The target was the DNA-binding transcriptional regulator Cro from Burkholderiales, with the sequence: MTIRKTEAIEMLGGSTREVAAALGVSYQAVDKWPDVLSDKVADRVLAAWTRRNVEGLPPPFAKSASQPQSGQEAVHG

The starting binder was a nanobody (VHH), numbered here sequentially along its chain: QVQLVESGGGLVQAGGSLRLSCAASGFTDDVSVMAWFRRAPGKEREFVAYIIVSSGRTEYTDSVKGRFTISRDHAKNTVSLQMNSLRPEDTAVYYCAKFVPIKPKIEEYWGQGTRVTVSA

Modelled complex:
């Protein structure tokens, strides 16, 4: 699997700052990425993208116990 | 050309098991996410599980954790959902979906669904 740094940036908001926020890492960590991402980093990027872009993630049916507050993000689908 | 075909649905008693399969054909991408969603009668479609095809990373909705397992079959183009300890509330039409993150756009593909009925 091959994801380039530029592709990951486009997928997760268009800037290094937005990518860092999406992954929960520092700006500097993203800034240091190589042109072609490691499999491990690419996997994290795709997981973050999936949570943003796949309808119903987190699921709108499940007010699960894993959300201890009223995290009512109704995902328009 | 592109096609997702679900199979494996049926009628089962509570506590039983079913295995759903989704065959994807006609796709040329190598970066994708495949997922199962379900729609119970009178309800909106809900997420069940996804798998990142290349890495095997999975996530599940809370209500199925520990009971359902999504996996990639022998052929890379087939994804399965093993459903154990089934409950009547799992009754739904189950849909296979494929999501392809291509640059500025997402492409999404859906199967026709397979019906699962869990009797008390």
């Amino acid at each position: 699997m091959t994801i380039r740094k530029t592709e990951a940036i486009e997928m997760l908001g268009g800037s290094t700052r937005e990518v860092a926020a999406a992954l929960g890492v520092s700006y500097q960590a993203v800034d240091k990425w190589p042109d072609v991402l490691s499999d491990k980093v690419a996997d994290r990027v795709l997981a973050a993208w999936t949570r943003r872009n796949v309808e119903g993630l987190p699921p709108p049916f499940a007010k699960s116990a894993s959300q201890p507050q009223s995290g009512q993000e109704a995902v328009h689908g | 050309q592109v096609q997702l075909v679900e199979s494996g649905g049926g009628l089962v008693q509570a506590g039983g098991s079913l295995r759903l399969s989704c065959a994807a054909s006609g796709f040329t991408d190598d970066v994708s996410v495949m997922a199962w969603f379900r729609r119970a009668p009178g309800k909106e479609r809900e997420f069940v599980a996804y798998i990142i095809v290349s890495s095997g990373r999975t996530e599940y909705t809370d209500s199925v954790k520990g009971r359902f397992t999504i996996s990639r079959d022998h052929a890379k183009n087939t994804v399965s959902l093993q459903m154990n300890s089934l409950r009547p509330e799992d009754t739904a039409v189950y849909y296979c979906a494929k999501f392809v993150p291509i640059k500025p756009k997402i492409e999404e593909y859906w199967g026709q669904g397979t019906r699962v009925t869990v009797s008390a």

All structures and binding effects described here were computed and await experimental confirmation.

When p.Ser32Gly was made in CDR1, binding was predicted to be poorer than for the starting sequence, which served as the first template (the best design so far). Binder Ser32 had only grazed target Leu46, yet the glycine variant could not be placed on the target with confidence. So marginal a contact did not explain the loss, although glycine may have made the loop too flexible. The template was kept.

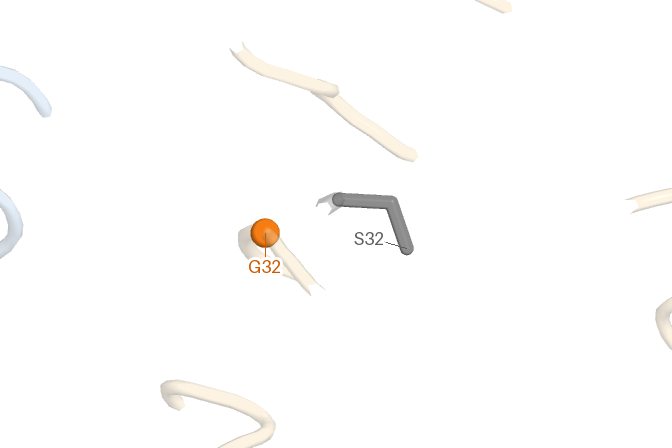
The site of p.Ser32Gly; in all close-ups the old side chain is gray, the new one orange and any target residues blue. In every panel, a dashed line is a polar contact in that particular model; the text goes by what most predictions agree on, which may be fewer bonds.

Once p.Ile106Ala was introduced in CDR3, binding was expected to increase, and this design became the template. Binder Ile106 had rested against target Trp49, whereas the alanine made no lasting contact. The binder moved, bringing its Ile102 onto target Met11 and taking its Val33 off target Leu46. The smaller side chain may have let CDR3 settle more favorably against the target.

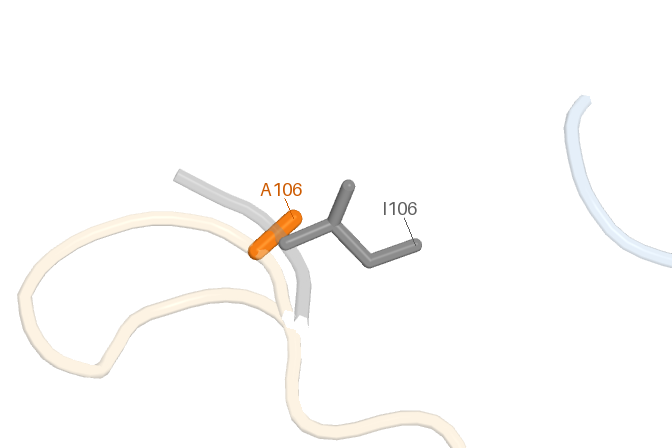
The site of p.Ile106Ala, with the old binder overlaid on the new pose.

Relative to the template, p.Ile102Glu + p.Glu108Ile in CDR3 was predicted to disfavor complex formation. Binder Ile102 had lain against target Ile3, Glu7 and Met11, and glutamate kept none of these contacts, while binder Ile108 only brushed target Asn53. A carboxylate would plausibly suit that hydrophobic and acidic patch poorly, but the two edits were not separated. Despite some new packing elsewhere in the shifted pose, neither was retained.

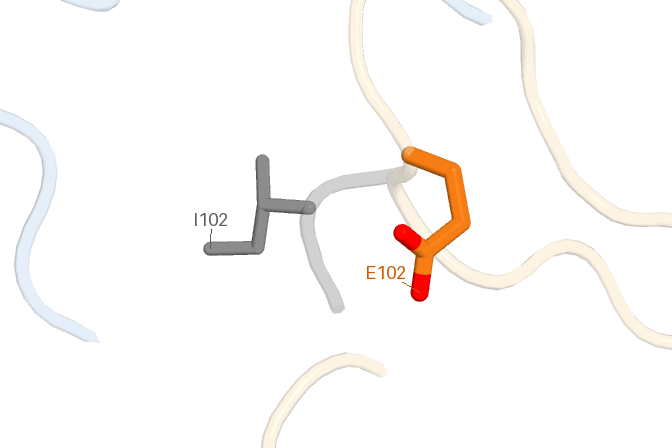
The site of p.Ile102Glu, with the old binder overlaid on the new pose.

Owing to p.Ser54Ala in CDR2, the modelled interaction was reinforced, and the edit was carried forward. Binder Ser54 had been in faint contact with target Met1 and Leu46, whereas alanine packed against Met1. Removing the hydroxyl probably gave the methionine a better nonpolar partner. As the pose adjusted, binder Val33 and Pro101 also closed onto target Leu46.

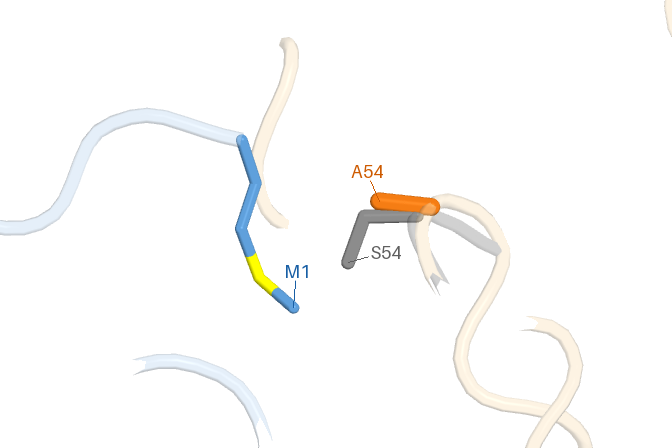
The edit p.Ser54Ala beside target Met1, with the old binder overlaid on the new pose.

When p.Phe99Leu + p.Glu108Met was made in CDR3, binding was predicted to be better, and both edits entered the template. Binder Phe99 had contacted target Trp49 and Phe61, of which leucine kept only Trp49. Binder Glu108 had packed against target Phe61 and hydrogen-bonded to its backbone, while methionine merely skimmed target Asn53. In the new pose, binder Glu59 met target Arg51, and binder Lys103 formed a hydrogen bond to the backbone of target Thr2 and a salt bridge with target Glu7. Releasing Phe61 may have allowed a better overall fit, though neither edit could be credited alone.

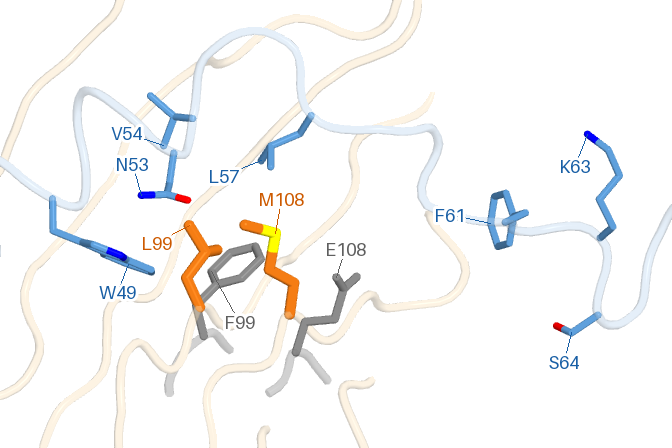
The edits p.Phe99Leu + p.Glu108Met among target residues including Trp49, Asn53, Val54 and Phe61.

Once p.Ile52Met + p.Arg57Gln was introduced in CDR2, binding was expected to decrease sharply, and the template stood. Binder Met52 retained the isoleucine's contacts with target Leu46 and Ala47 but exchanged Met1 for Asp43. Binder Arg57 had packed against target Asp43 and Ala47 and formed a salt bridge with the aspartate, whereas neutral glutamine scarcely reached either. The hydrogen bond from binder Ser55 to target Asp43 was among further losses. Weaker polar pairing around that aspartate was a plausible cause, although the methionine may have contributed.

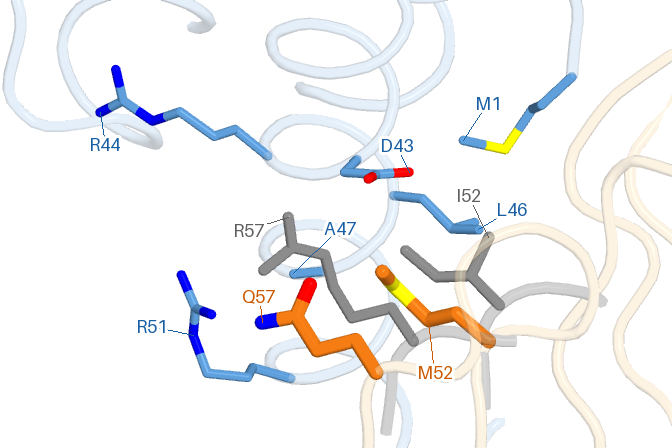
The edits p.Ile52Met + p.Arg57Gln with target Met1, Asp43, Arg44, Leu46, Ala47 and Arg51.

Relative to the template, p.Ser32Tyr in CDR1 seemed to leave predicted complex formation essentially unaffected, and the template was unchanged. Like serine, tyrosine made only glancing contact with target Leu46, so the ring added no useful packing. The pose shifted and binder Lys103 lost its bonds to target Thr2 and Glu7, which suggested that those bonds contributed little.

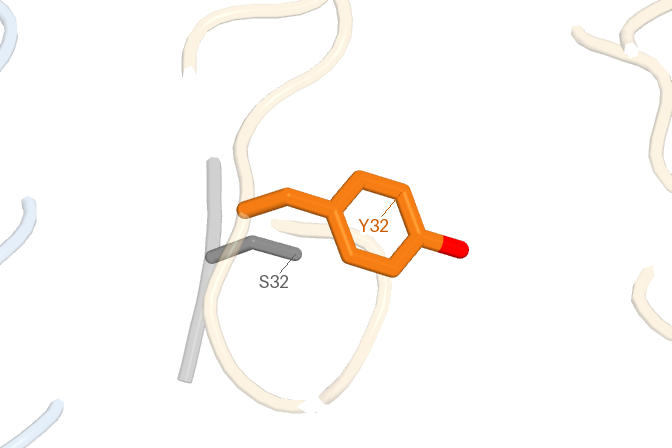
The site of p.Ser32Tyr in the binder.

Due to p.Asp30Ile in CDR1, the computed interaction was severely undermined, and the edit was discarded. Binder Asp30 had lightly touched target Met1 and Thr2, while isoleucine found no stable partner. In the altered pose, binder Ala106 reached target Trp49, but binder Glu59 left target Arg51 and binder Ile102 left target Glu7 and Met11. The local contacts were too slight to explain so large an effect; the aspartate may have helped to shape the loop or orient the binder.

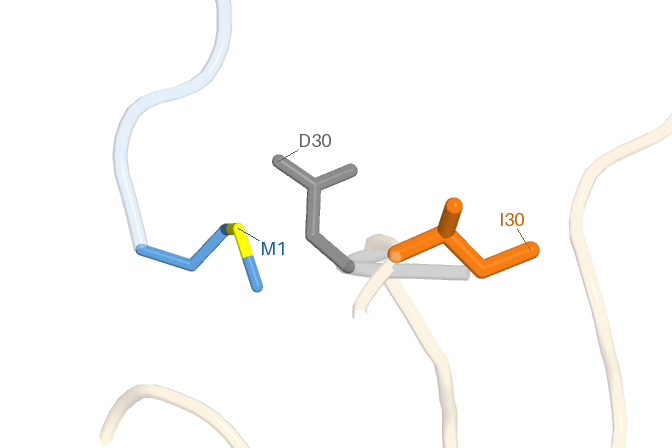
The edit p.Asp30Ile near target Met1, with the old binder overlaid on the new pose.

When p.Arg57Gly + p.Leu99Gln was made across CDR2 and CDR3, binding was predicted to be far poorer, and no reliable pose emerged. Glycine removed the side chain that had paired with target Asp43, and glutamine put a polar amide where leucine had lain against target Trp49. Either change could have been damaging, and neither was carried forward.

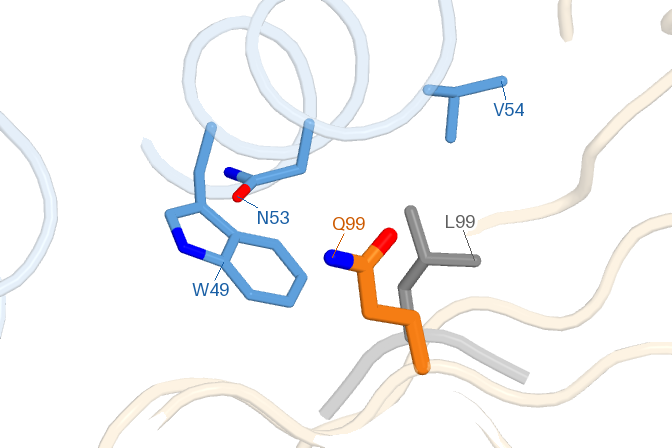
The edit p.Leu99Gln with target Trp49, Asn53 and Val54.

Once p.Ser32Tyr + p.Lys103Gly was introduced in CDR1 and CDR3, binding was expected to increase, and the pair joined the template. Binder Tyr32 again only grazed target Leu46. Binder Gly103 gave up the lysine's bonds to target Thr2 and Glu7, but its backbone and that of neighboring Pro104 now hydrogen-bonded to target Trp49. Binder Asp30 also engaged target Met1 and the Thr2 backbone, while binder Pro101 and Ile102 lost some packing. Because p.Ser32Tyr alone had been neutral on the same template, the glycine was the likelier source of the gain, perhaps by permitting a new loop conformation.

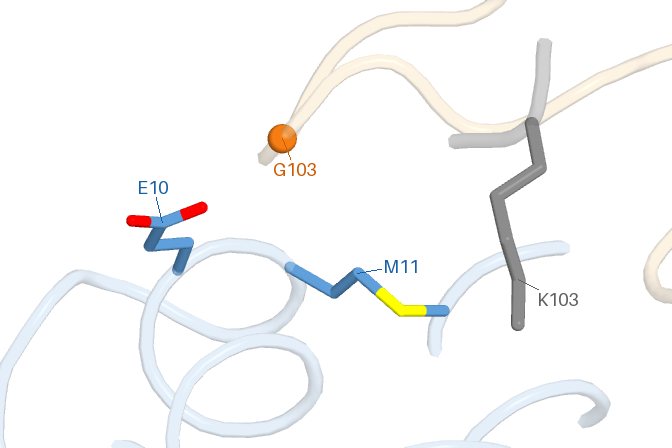
The edit p.Lys103Gly near target Glu10 and Met11, with the old binder overlaid on the new pose.

Relative to the template, p.Pro104Thr in CDR3 was predicted to leave complex formation about the same, so proline stayed. Threonine preserved the backbone hydrogen bonds to target Trp49 and Asn53 and added one to the backbone of target Glu10. Since this position bound through its main chain, the side chain apparently mattered little, and the added bond brought no evident benefit.

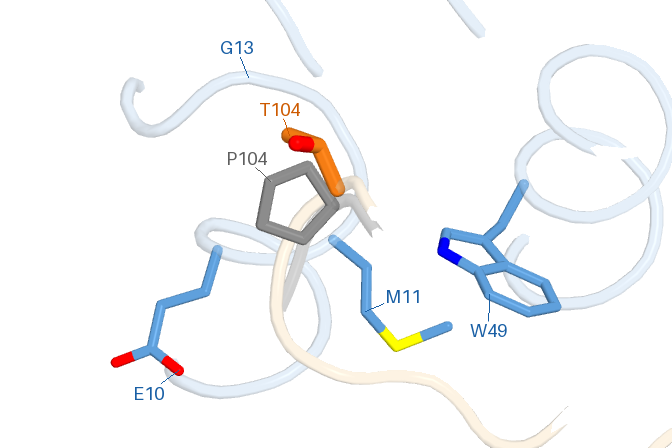
The edit p.Pro104Thr with target Glu10, Met11, Gly13 and Trp49.

With p.Lys105Trp in CDR3, the modelled interaction was largely undisturbed, and the edit was not adopted. Binder Lys105 had sat at the fringe of target Trp49, Asn53 and Gly71, and tryptophan remained just as loosely associated with the first two. A large aromatic ring seemed to offer little where it found no surface to pack against.

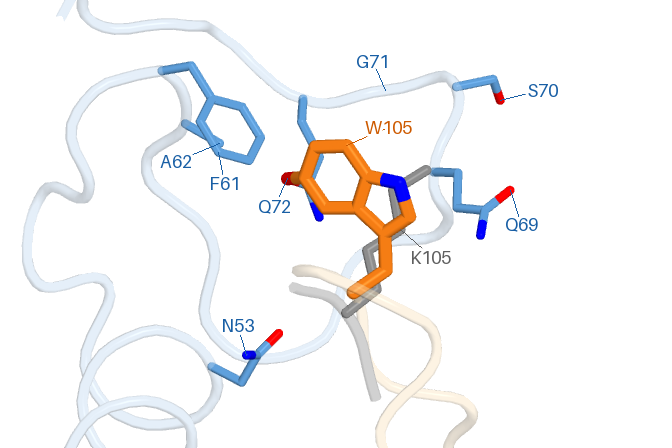
The edit p.Lys105Trp among target residues including Asn53, Phe61 and Gly71.

When p.Asp30Trp + p.Leu99Ser was made in CDR1 and CDR3, binding was predicted to be much poorer, and the complex could not be modelled with confidence. Tryptophan replaced the aspartate that had contacted target Met1 and bonded to the Thr2 backbone, while serine removed the hydrophobic partner of target Trp49. Both changes echoed earlier losses involving these positions, but their shares could not be distinguished. The template was retained.

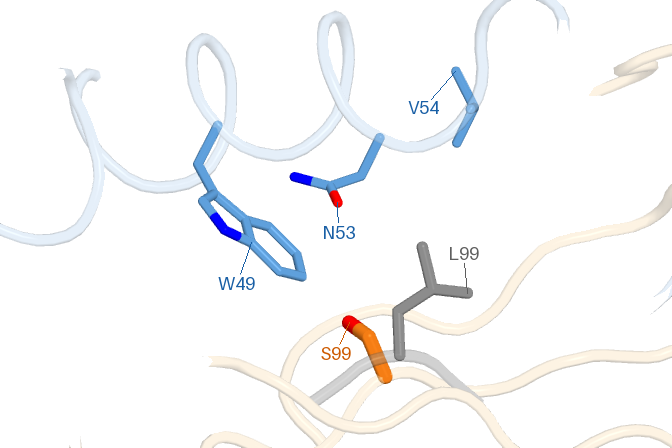
The edit p.Leu99Ser with target Trp49, Asn53 and Val54, the variant being overlaid on the earlier design's pose.

Once p.Arg57Glu was introduced in CDR2, binding was expected to decrease, and arginine was kept. Binder Arg57 had lain near the like charge of target Arg51, but had also packed against target Ala47 and formed the salt bridge with Asp43. Glutamate lost these contacts and set a negative charge beside that aspartate, while binder Glu59 slipped off target Arg51. This single edit supported the inference that the arginine's favorable contacts outweighed any repulsion.

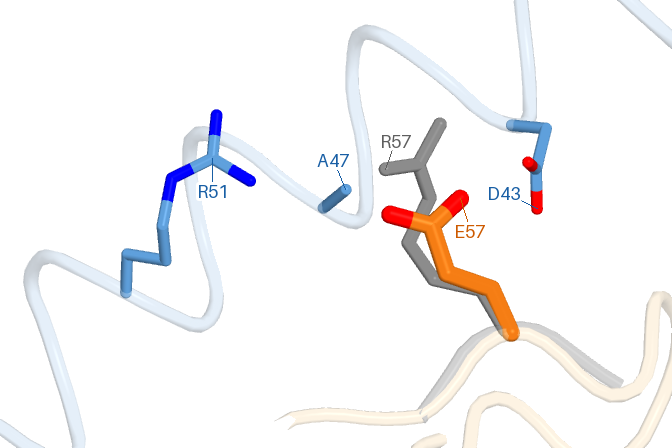
The edit p.Arg57Glu with target Asp43, Ala47 and Arg51, the old binder being overlaid on the new pose.

Relative to the template, p.Val100Ser in CDR3 was predicted to disfavor complex formation strongly, and it was rejected. Valine and serine each made only marginal contact with target Trp49, so the effect appeared indirect. Although binder Pro101 and Ile102 regained some packing, binder Gly103 and Pro104 lost their backbone bonds to target Trp49, and binder Asp30 lost its bond to target Thr2. The branched, nonpolar valine may have supported the loop shape that those bonds required.

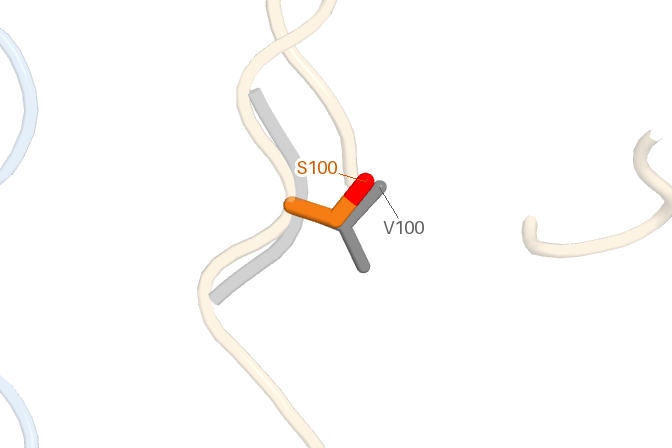
The site of p.Val100Ser, with the old binder overlaid on the new pose.

Due to p.Asp30Phe + p.Lys105Asp in CDR1 and CDR3, the computed interaction was undermined, and the template stood. Neither new residue held a steady contact with the target. Binder position 30 lost its packing against target Met1 and its hydrogen bond to Thr2, which a phenyl ring cannot form, while binder position 105 lost only peripheral contacts. The former seemed the likelier cause, though the edits were not tested separately.

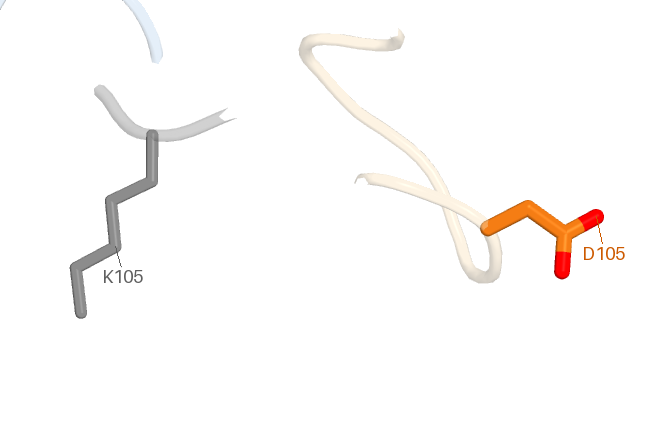
The site of p.Lys105Asp, with the old binder overlaid on the new pose.

The best design overall carried p.Ser32Tyr + p.Ser54Ala + p.Phe99Leu + p.Lys103Gly + p.Ile106Ala + p.Glu108Met. It was predicted to bind far better than the starting nanobody, through a confidently modelled interface, and had the sequence: QVQLVESGGGLVQAGGSLRLSCAASGFTDDVYVMAWFRRAPGKEREFVAYIIVASGRTEYTDSVKGRFTISRDHAKNTVSLQMNSLRPEDTAVYYCAKLVPIGPKAEMYWGQGTRVTVSA

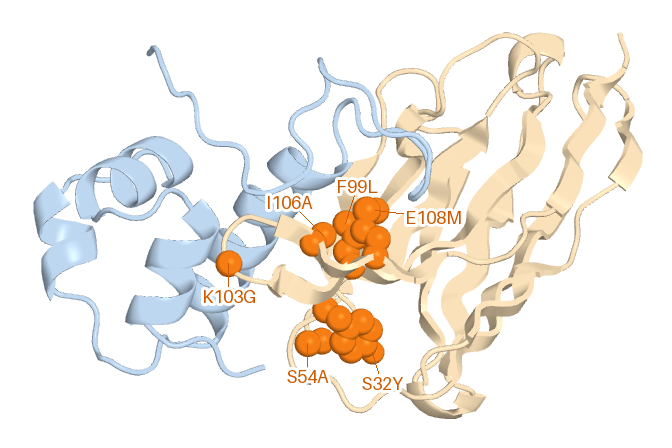
The whole final complex, with the target pale blue, the binder pale orange and the side chains that differ from the start as orange spheres.

Taken together, the predictions favored a binder that covered the target's helical surface from Asp43 to Val54 with nonpolar side chains, supported by well-placed polar bonds. Binder Val31, Val33 and Ile52 surrounded target Leu46, binder Tyr50 met target Thr50, and framework Phe37 and Phe47 covered target Val54. In CDR2, the preferred residues were a positive Arg57 and a hydrogen-bonding Ser55 facing target Asp43, and a small nonpolar Ala54 against target Met1, with binder Glu59 pairing with target Arg51. In CDR1, aspartate was favored at position 30, beside the target's N-terminus.

Around target Trp49 and Asn53, the predictions favored a CDR3 with hydrophobic Leu99 and Val100 and small residues at 103 and 106, which probably let the backbone approach and form hydrogen bonds. Binder positions 32, 104 and 105 tolerated tyrosine, threonine and tryptophan, respectively, without gain. The changes to avoid were glycine at binder position 32, an acid at 57, serine at 100 and bulky hydrophobic residues at 30. Polar residues at 99, uncharged residues at 57 and glutamate at 102 also appeared unfavorable, although that evidence came only from paired edits.